Designing a minibinder for the molybdopterin synthase catalytic subunit

The target is a bacterial molybdopterin synthase catalytic subunit: MTSGMGAAVYFSGVVRGSEDAQPISAIEYECFRPMAEHQFHQLFDELERRWPVESVRLVHRIGVVQVNEQSLWVEVVAPHRGEAFVACQWLIDEMKRVVPIWKKPQP

The starting design is an 82-residue minibinder: MRERLDLRLRGDDGDVVEVEIPEELLQPGSDEVSVYFARRDRSGRLRALTRDEAERVRAAAAERLRDTGIRVVVPAPPRRRR

The two are predicted to dock like this:
């Protein structure tokens, strides 16, 4: 964490036991890496324009992730908790909308 | 049980770059973990890891995760075209 920052917000995305109302045992994540990299950099640029974010870390598993295991971890650091929470939520929502990480649910 | 991966290295601008991967994301079954990182630099811009920084993080992660079968991917910014 950097000096002078008052908030760090963490999010953990966990694979649930159902997808589209169907029971599953796991999700296989696939990624079109060149576009995912591009989209994340665009999202980080927008994050900077919207909030005084000091740092962002986002870690996503690729391959098979079992039910109840974490697939996503995000840290957002900012001066105050309000902007940290809002930025973190915005980033996750936008990532799910535009970044080409696809889910293949496994029965 | 594997401890979290916590990598600290000197960045290209002399500041410490610290990359953390919680142990929960280093579990069997997946073969890759993608890490995206940016921090505000002295100019006030939120800056992604440079290509050199990303390569150092990837190398350090590979050393620590030797024999696990898990690969850490640290994407670098695309090269700018002129």

All structures and binding effects described here come from computation rather than measurement.

Variant 1. The binder mutations V19L and Q27F are together disfavored by the calculation. Position 19, in strand 2, makes no lasting target contact as either valine or leucine. In the following loop, Q27 hydrogen-bonds to target R61 through a backbone group, whereas phenylalanine lies against target E69 instead. The backbone pairing of binder D31 with target I62 also disappears. Losing these polar links may be the cost, though the two mutations cannot be judged separately. The starting design remains the parent.

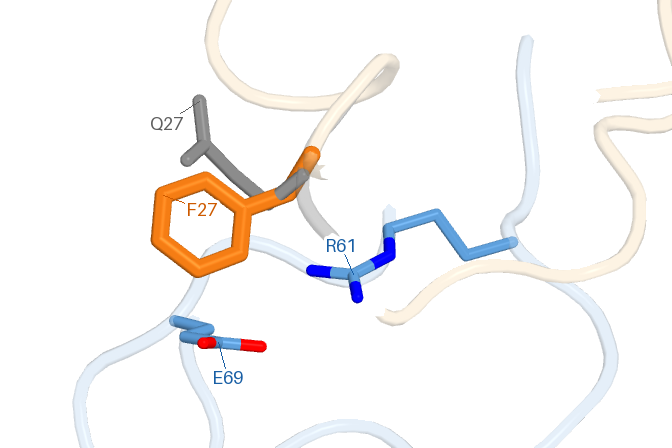
Q27F beside target R61 and E69, with the old side chain in gray, the new one in orange and target residues in blue. Throughout, dashed lines are the polar contacts of just the one model drawn; the description keeps to bonds found in a majority of the models.

Variant 2. With L25Y, computed binding goes down sharply. In the parent, this loop leucine nestles among target V59, R61, S71, L72 and W73. With tyrosine, the model finds no reliable placement for the binder, so there are no new contacts to compare. A plausible reading is that the site suits a compact aliphatic group and cannot accommodate a longer, rigid ring with a polar tip.

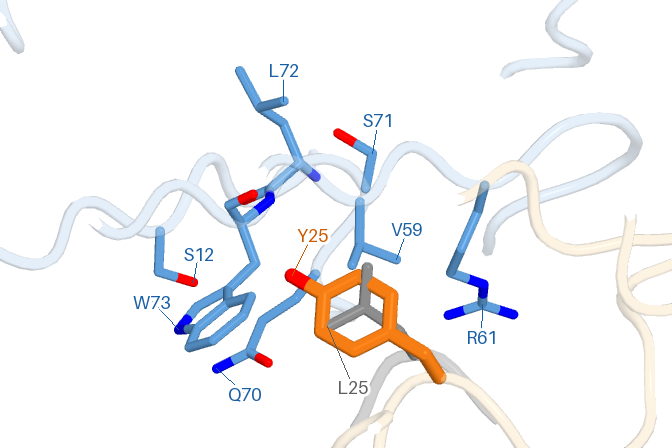
L25Y among target residues including V59, R61, L72 and W73.

Variant 3. S30T is predicted to stabilize the complex. The binder's loop serine only grazes target R61, I62 and V64, while threonine rests against R61 and hydrogen-bonds to it. Threonine keeps the hydroxyl and adds a methyl group, which probably supplies a little more contact surface and restricts the loop's motion. This variant becomes the parent.

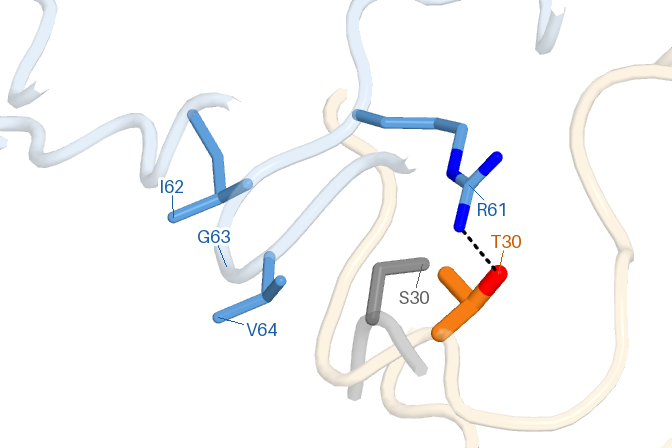
S30T with target R61, I62, G63 and V64.

Variant 4. The binder carrying A38G is predicted to bind more weakly. A38, in strand 3, pairs its backbone with target V56 and sets its methyl group against target F44. Glycine preserves the hydrogen bonding but gives up the F44 contact, and neighboring binder R39 loses touch with target S55. Even a methyl group seems to matter on this hydrophobic patch, and glycine's flexibility may also loosen the strand.

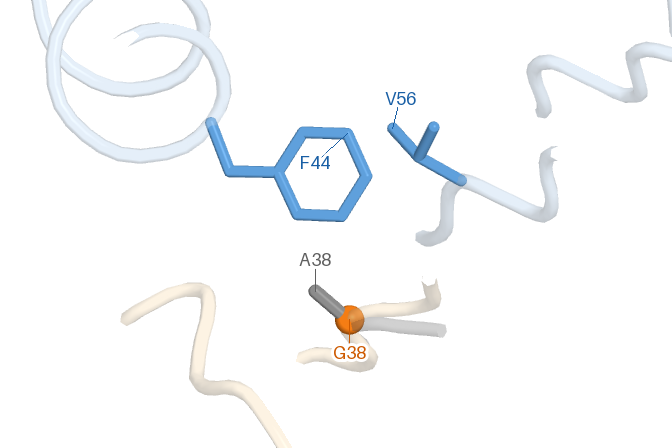
A38G with target F44 and V56.

Variant 5. E18D and F37L, made together, are favored by the calculation. In strand 2, the shorter aspartate loses the backbone-mediated hydrogen bond that E18 makes with target R57 and only brushes that residue. In strand 3, leucine lies against R57 as phenylalanine did. Elsewhere, binder R40 gains a salt bridge to target E54 and binder V33 meets target V59, although R39 slips off target S55 and E20 sits near the like-charged target E75. The strand may be seating better, but neither mutation can take the credit alone. Both enter the parent.

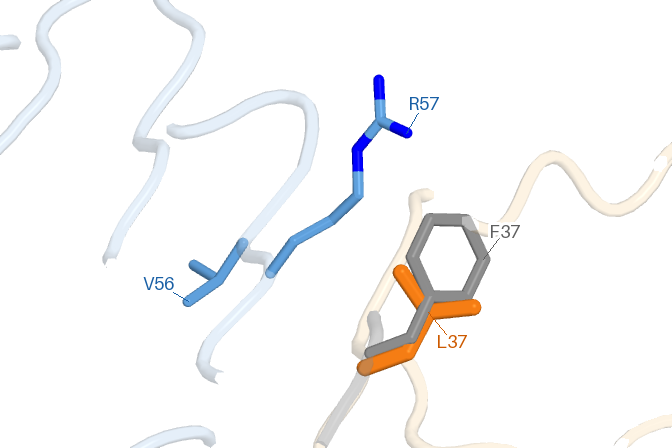
F37L with target V56 and R57.

Variant 6. E23P leaves computed binding essentially unchanged. Neither glutamate nor proline at this binder loop position has a steady contact with the target, which may be why removing a charge and stiffening the backbone matter so little. The parent keeps E23.

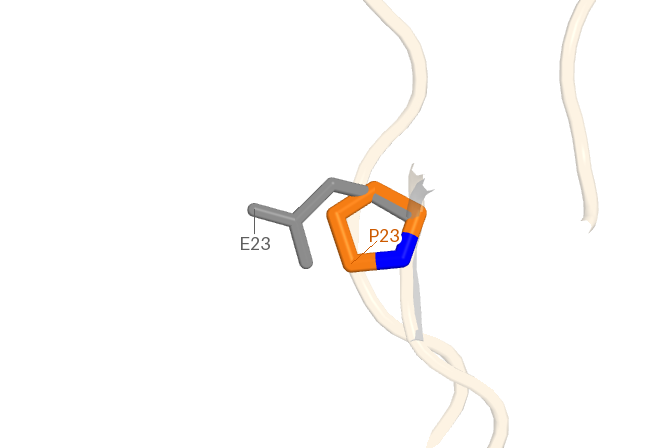
E23P, with no target residue near enough to be drawn.

Variant 7. Combining I21V with R40A makes the design much less likely to bind, by the model. Valine in strand 2 actually makes fuller contact with target V59 than isoleucine did. At the end of strand 3, alanine retains the backbone pairing with target E54 but loses arginine's salt bridge to it and the hydrogen bond to the backbone of target V53. Binder L46 also loses its hydrogen bond with target E48, and a new salt bridge from binder D18 to target R57 does not compensate. Removing the arginine is the likelier cause, though it is not tested alone.

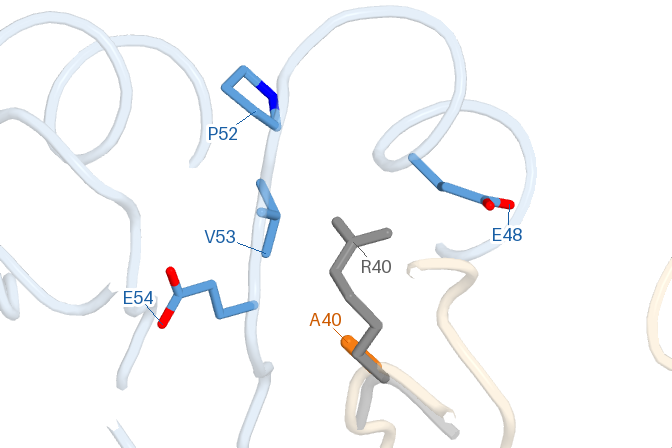
R40A with target E48, P52, V53 and E54.

Variant 8. For T30Y, computed binding goes down. In the parent, the loop threonine leans on target R61; tyrosine does too, while hydrogen-bonding to it and reaching target E69. Farther away, however, binder E20 leaves target W73 and binder A76 loses a backbone hydrogen bond with target E37. The large ring may win its local contacts by nudging the rest of the binder out of position.

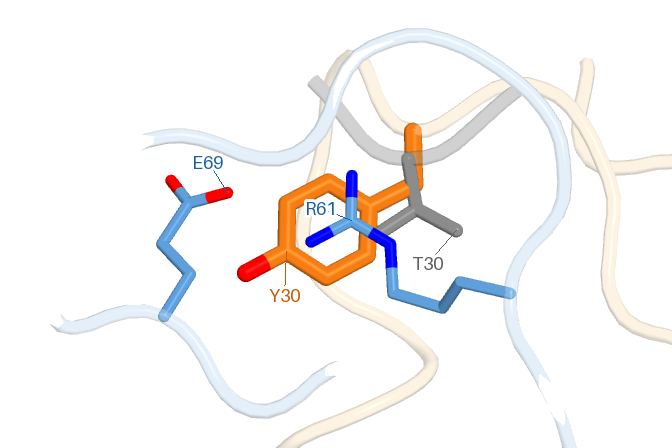
T30Y with target R61 and E69.

Variant 9. L46Q is predicted to destabilize the complex severely. L46, in strand 4, lies against E48 on a target helix and hydrogen-bonds to it through the backbone. Glutamine still touches E48 but trades that bond for one to the backbone of target F44. Binder V33 and A48 also lose their respective contacts with target V59 and H41. Burying an amide carries a desolvation cost that leucine avoids, so this site probably needs a nonpolar side chain.

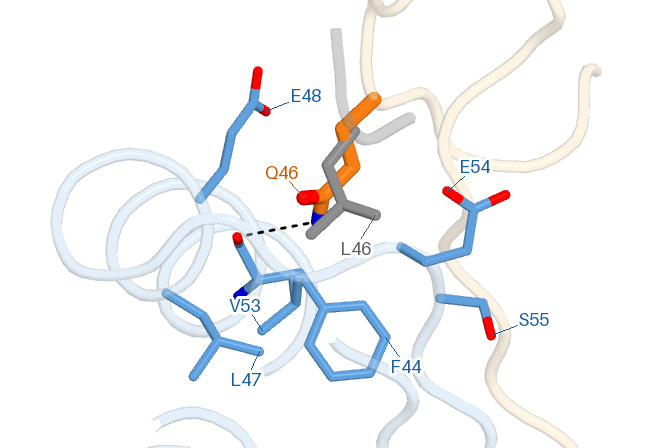
L46Q with target residues including F44, L47, E48 and V53.

Variant 10. The calculation is about neutral on P75N. Proline in this binder loop sits against the helical target residue E37, and asparagine does the same without adding a hydrogen bond. Its polar group appears to offer no advantage, and the parent stays as it is.

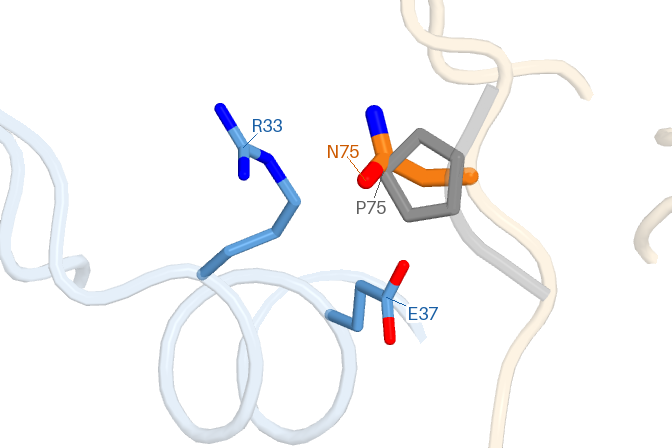
P75N with target R33 and E37.

Variant 11. With P75A, the binder is predicted to bind more tightly. Alanine keeps proline's contact with target E37, and binder Y36 now reaches E37 as well. Binder E20 is no longer close to the like-charged target E75, although binder A76 gives up its backbone hydrogen bond with E37. A side chain smaller than proline or asparagine may let the target helix settle closer to Y36. The mutation is carried forward.

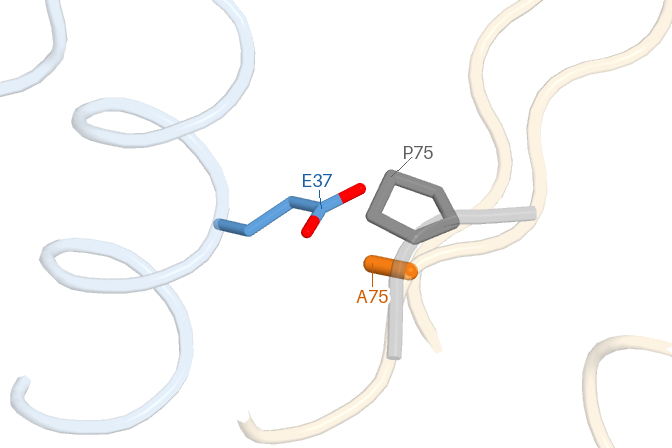
P75A with target E37.

Variant 12. G44S is disfavored by the calculation. Glycine and serine at this strand 4 position both make only glancing contact with target E48, so the local contacts do not explain the result. Binder E20 does return to the vicinity of target E75, and glycine may permit a backbone shape that serine adopts less easily.

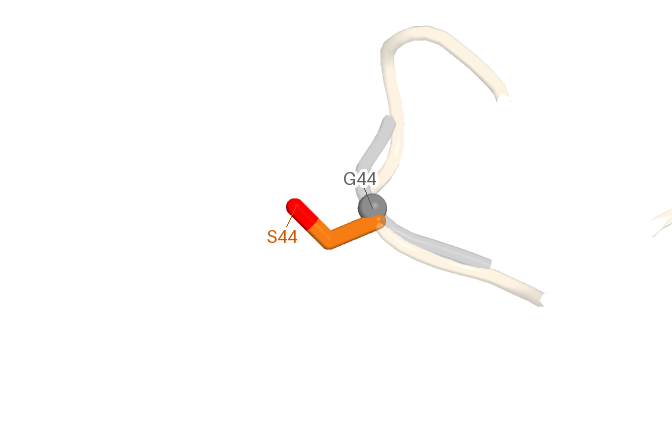
G44S, with no target residue close enough to appear.

Variant 13. The pair L37A and A75F is predicted to destabilize the complex. Leucine in strand 3 lies along target R57, whereas alanine only skims R57, V56 and F44. Phenylalanine in the loop still touches target E37, but binder Y36 no longer does, and binder I21 leaves target V59. New salt bridges, from binder D18 to target R57 and from binder R51 to target E37, fail to offset the changes. Too little side chain at 37, too much at 75, or both could be responsible.

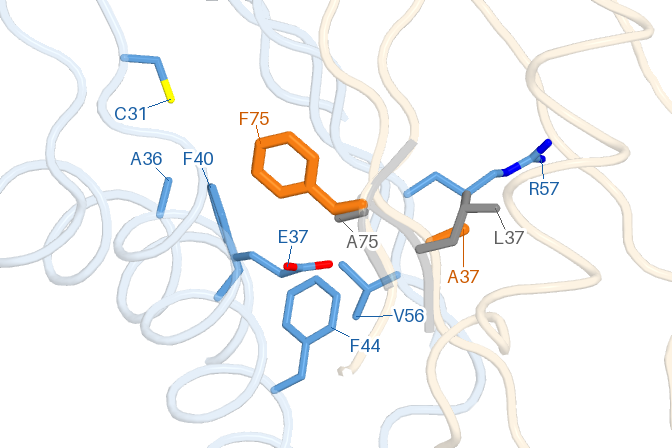
L37A and A75F with target residues including E37, F40, F44, V56 and R57.

Variant 14. A75V makes computed binding fall steeply. Valine contacts target E37 just as alanine does, but the contact between binder Y36 and E37 is lost again. That modest change does not fully account for so large a drop. Valine branches right next to the backbone, which may be harder to accommodate in this loop than alanine's lone methyl group.

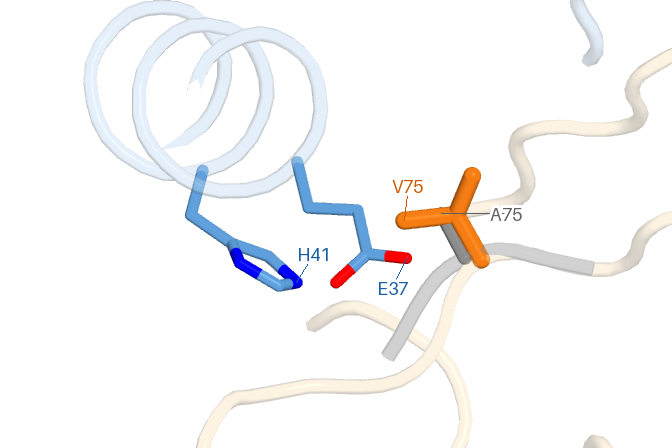
A75V with target E37 and H41.

Variant 15. With E32V and Y36D, both in strand 3, the binder is predicted to bind far more weakly. E32 forms a salt bridge with target R33 and pairs its backbone with target I62; valine does neither and touches target V59 instead. Y36 covers target E37, F40, F44 and L58 and pairs with the L58 backbone, while aspartate makes only faint contact with target F44, V56 and R57. The backbone bond to target H60 passes from binder S34 to V33, suggesting that the strand slips out of register. Both the lost salt bridge and the charge introduced at a hydrophobic patch could contribute.

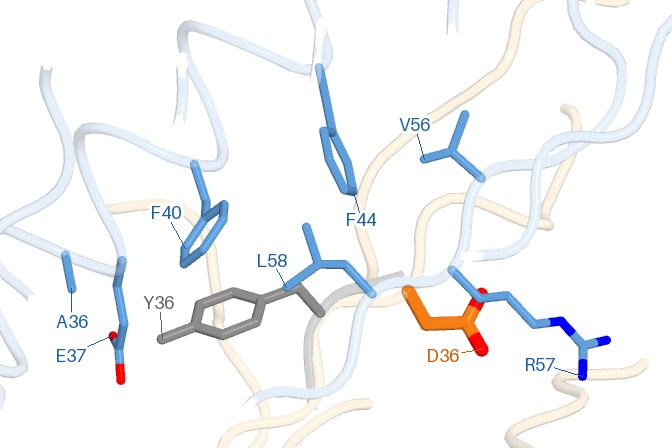
Y36D with target residues including E37, F40, F44 and L58.

Variant 16. L37Q makes the design more likely to bind, by the model. Like leucine, glutamine in strand 3 lies against target R57. Binder R39 regains its contact with target S55, while binder I21 loses its contact with target V59. No new hydrogen bond appears, but a side chain with a nonpolar stem and a polar tip may be a better neighbor for a charged arginine. This variant becomes the parent.

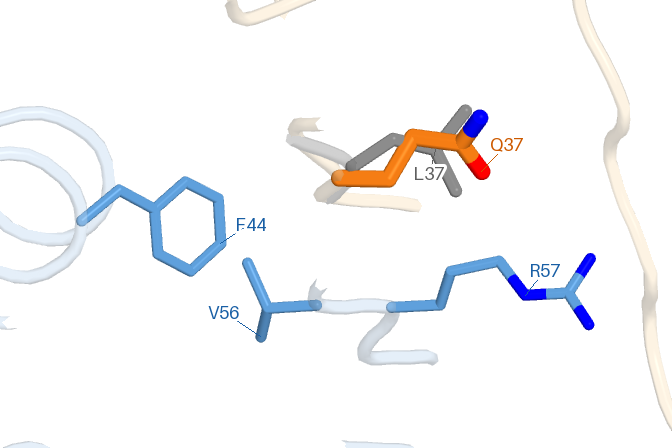
L37Q with target F44, V56 and R57.

Variant 17. The mutation V19A is disfavored by the calculation. Valine and alanine in strand 2 both scarcely reach target R57. Binder D18 even gains a salt bridge to R57, and binder T30 a hydrogen bond to target R61, so the contacts do not explain the decline. Valine suits strands well and may help support the binder's own fold.

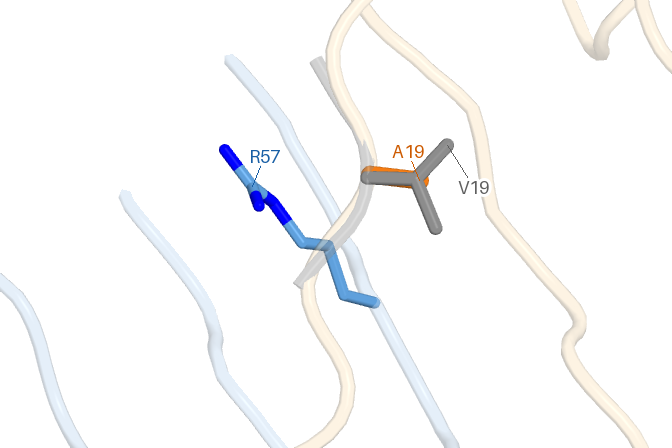
V19A with target R57.

The best design overall is variant 16, which differs from the start by E18D, S30T, F37Q and P75A. It is predicted to bind much more tightly than the starting design, and its modelled interface is a confident one.

Its sequence is: MRERLDLRLRGDDGDVVDVEIPEELLQPGTDEVSVYQARRDRSGRLRALTRDEAERVRAAAAERLRDTGIRVVVAAPPRRRR

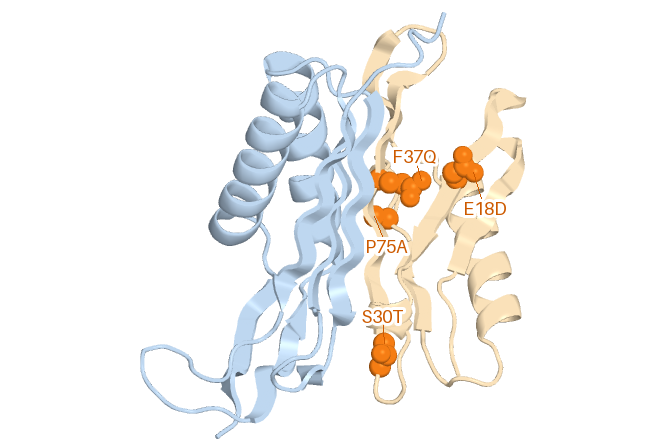
The whole final complex, with the target in pale blue, the binder in pale orange and the side chains that differ from the start as orange spheres.

For this target, the predictions favor a binder that extends the target's sheet. Binder positions 32, 34, 36, 38 and 40 pair their backbones with target I62, H60, L58, V56 and E54, respectively. Nonpolar side chains fill in around this strand: aromatic Y36 against target F40, F44 and L58, the A38 methyl against target F44, L46 against target F44, E48 and V53, and L25 beside target V59 and W73. Complementary charges flank them, with binder E20, E32, R40 and R45 meeting target R57, R33, E54 and E48, although these salt bridges are not tested one at a time.

The calculations also favor glutamine at binder position 37 beside target R57, alanine at 75 beside target E37, and threonine at 30, even though its contact with target R61 does not persist in the final model. They weigh against tyrosine at 25 or 30, valine at 75, glycine at 38, glutamine at 46 and paired changes that remove Y36 or R40. Binder V19 and G44 are best kept despite their sparse contacts, and an extra hydrogen bond or salt bridge is not, by itself, a sign of tighter predicted binding.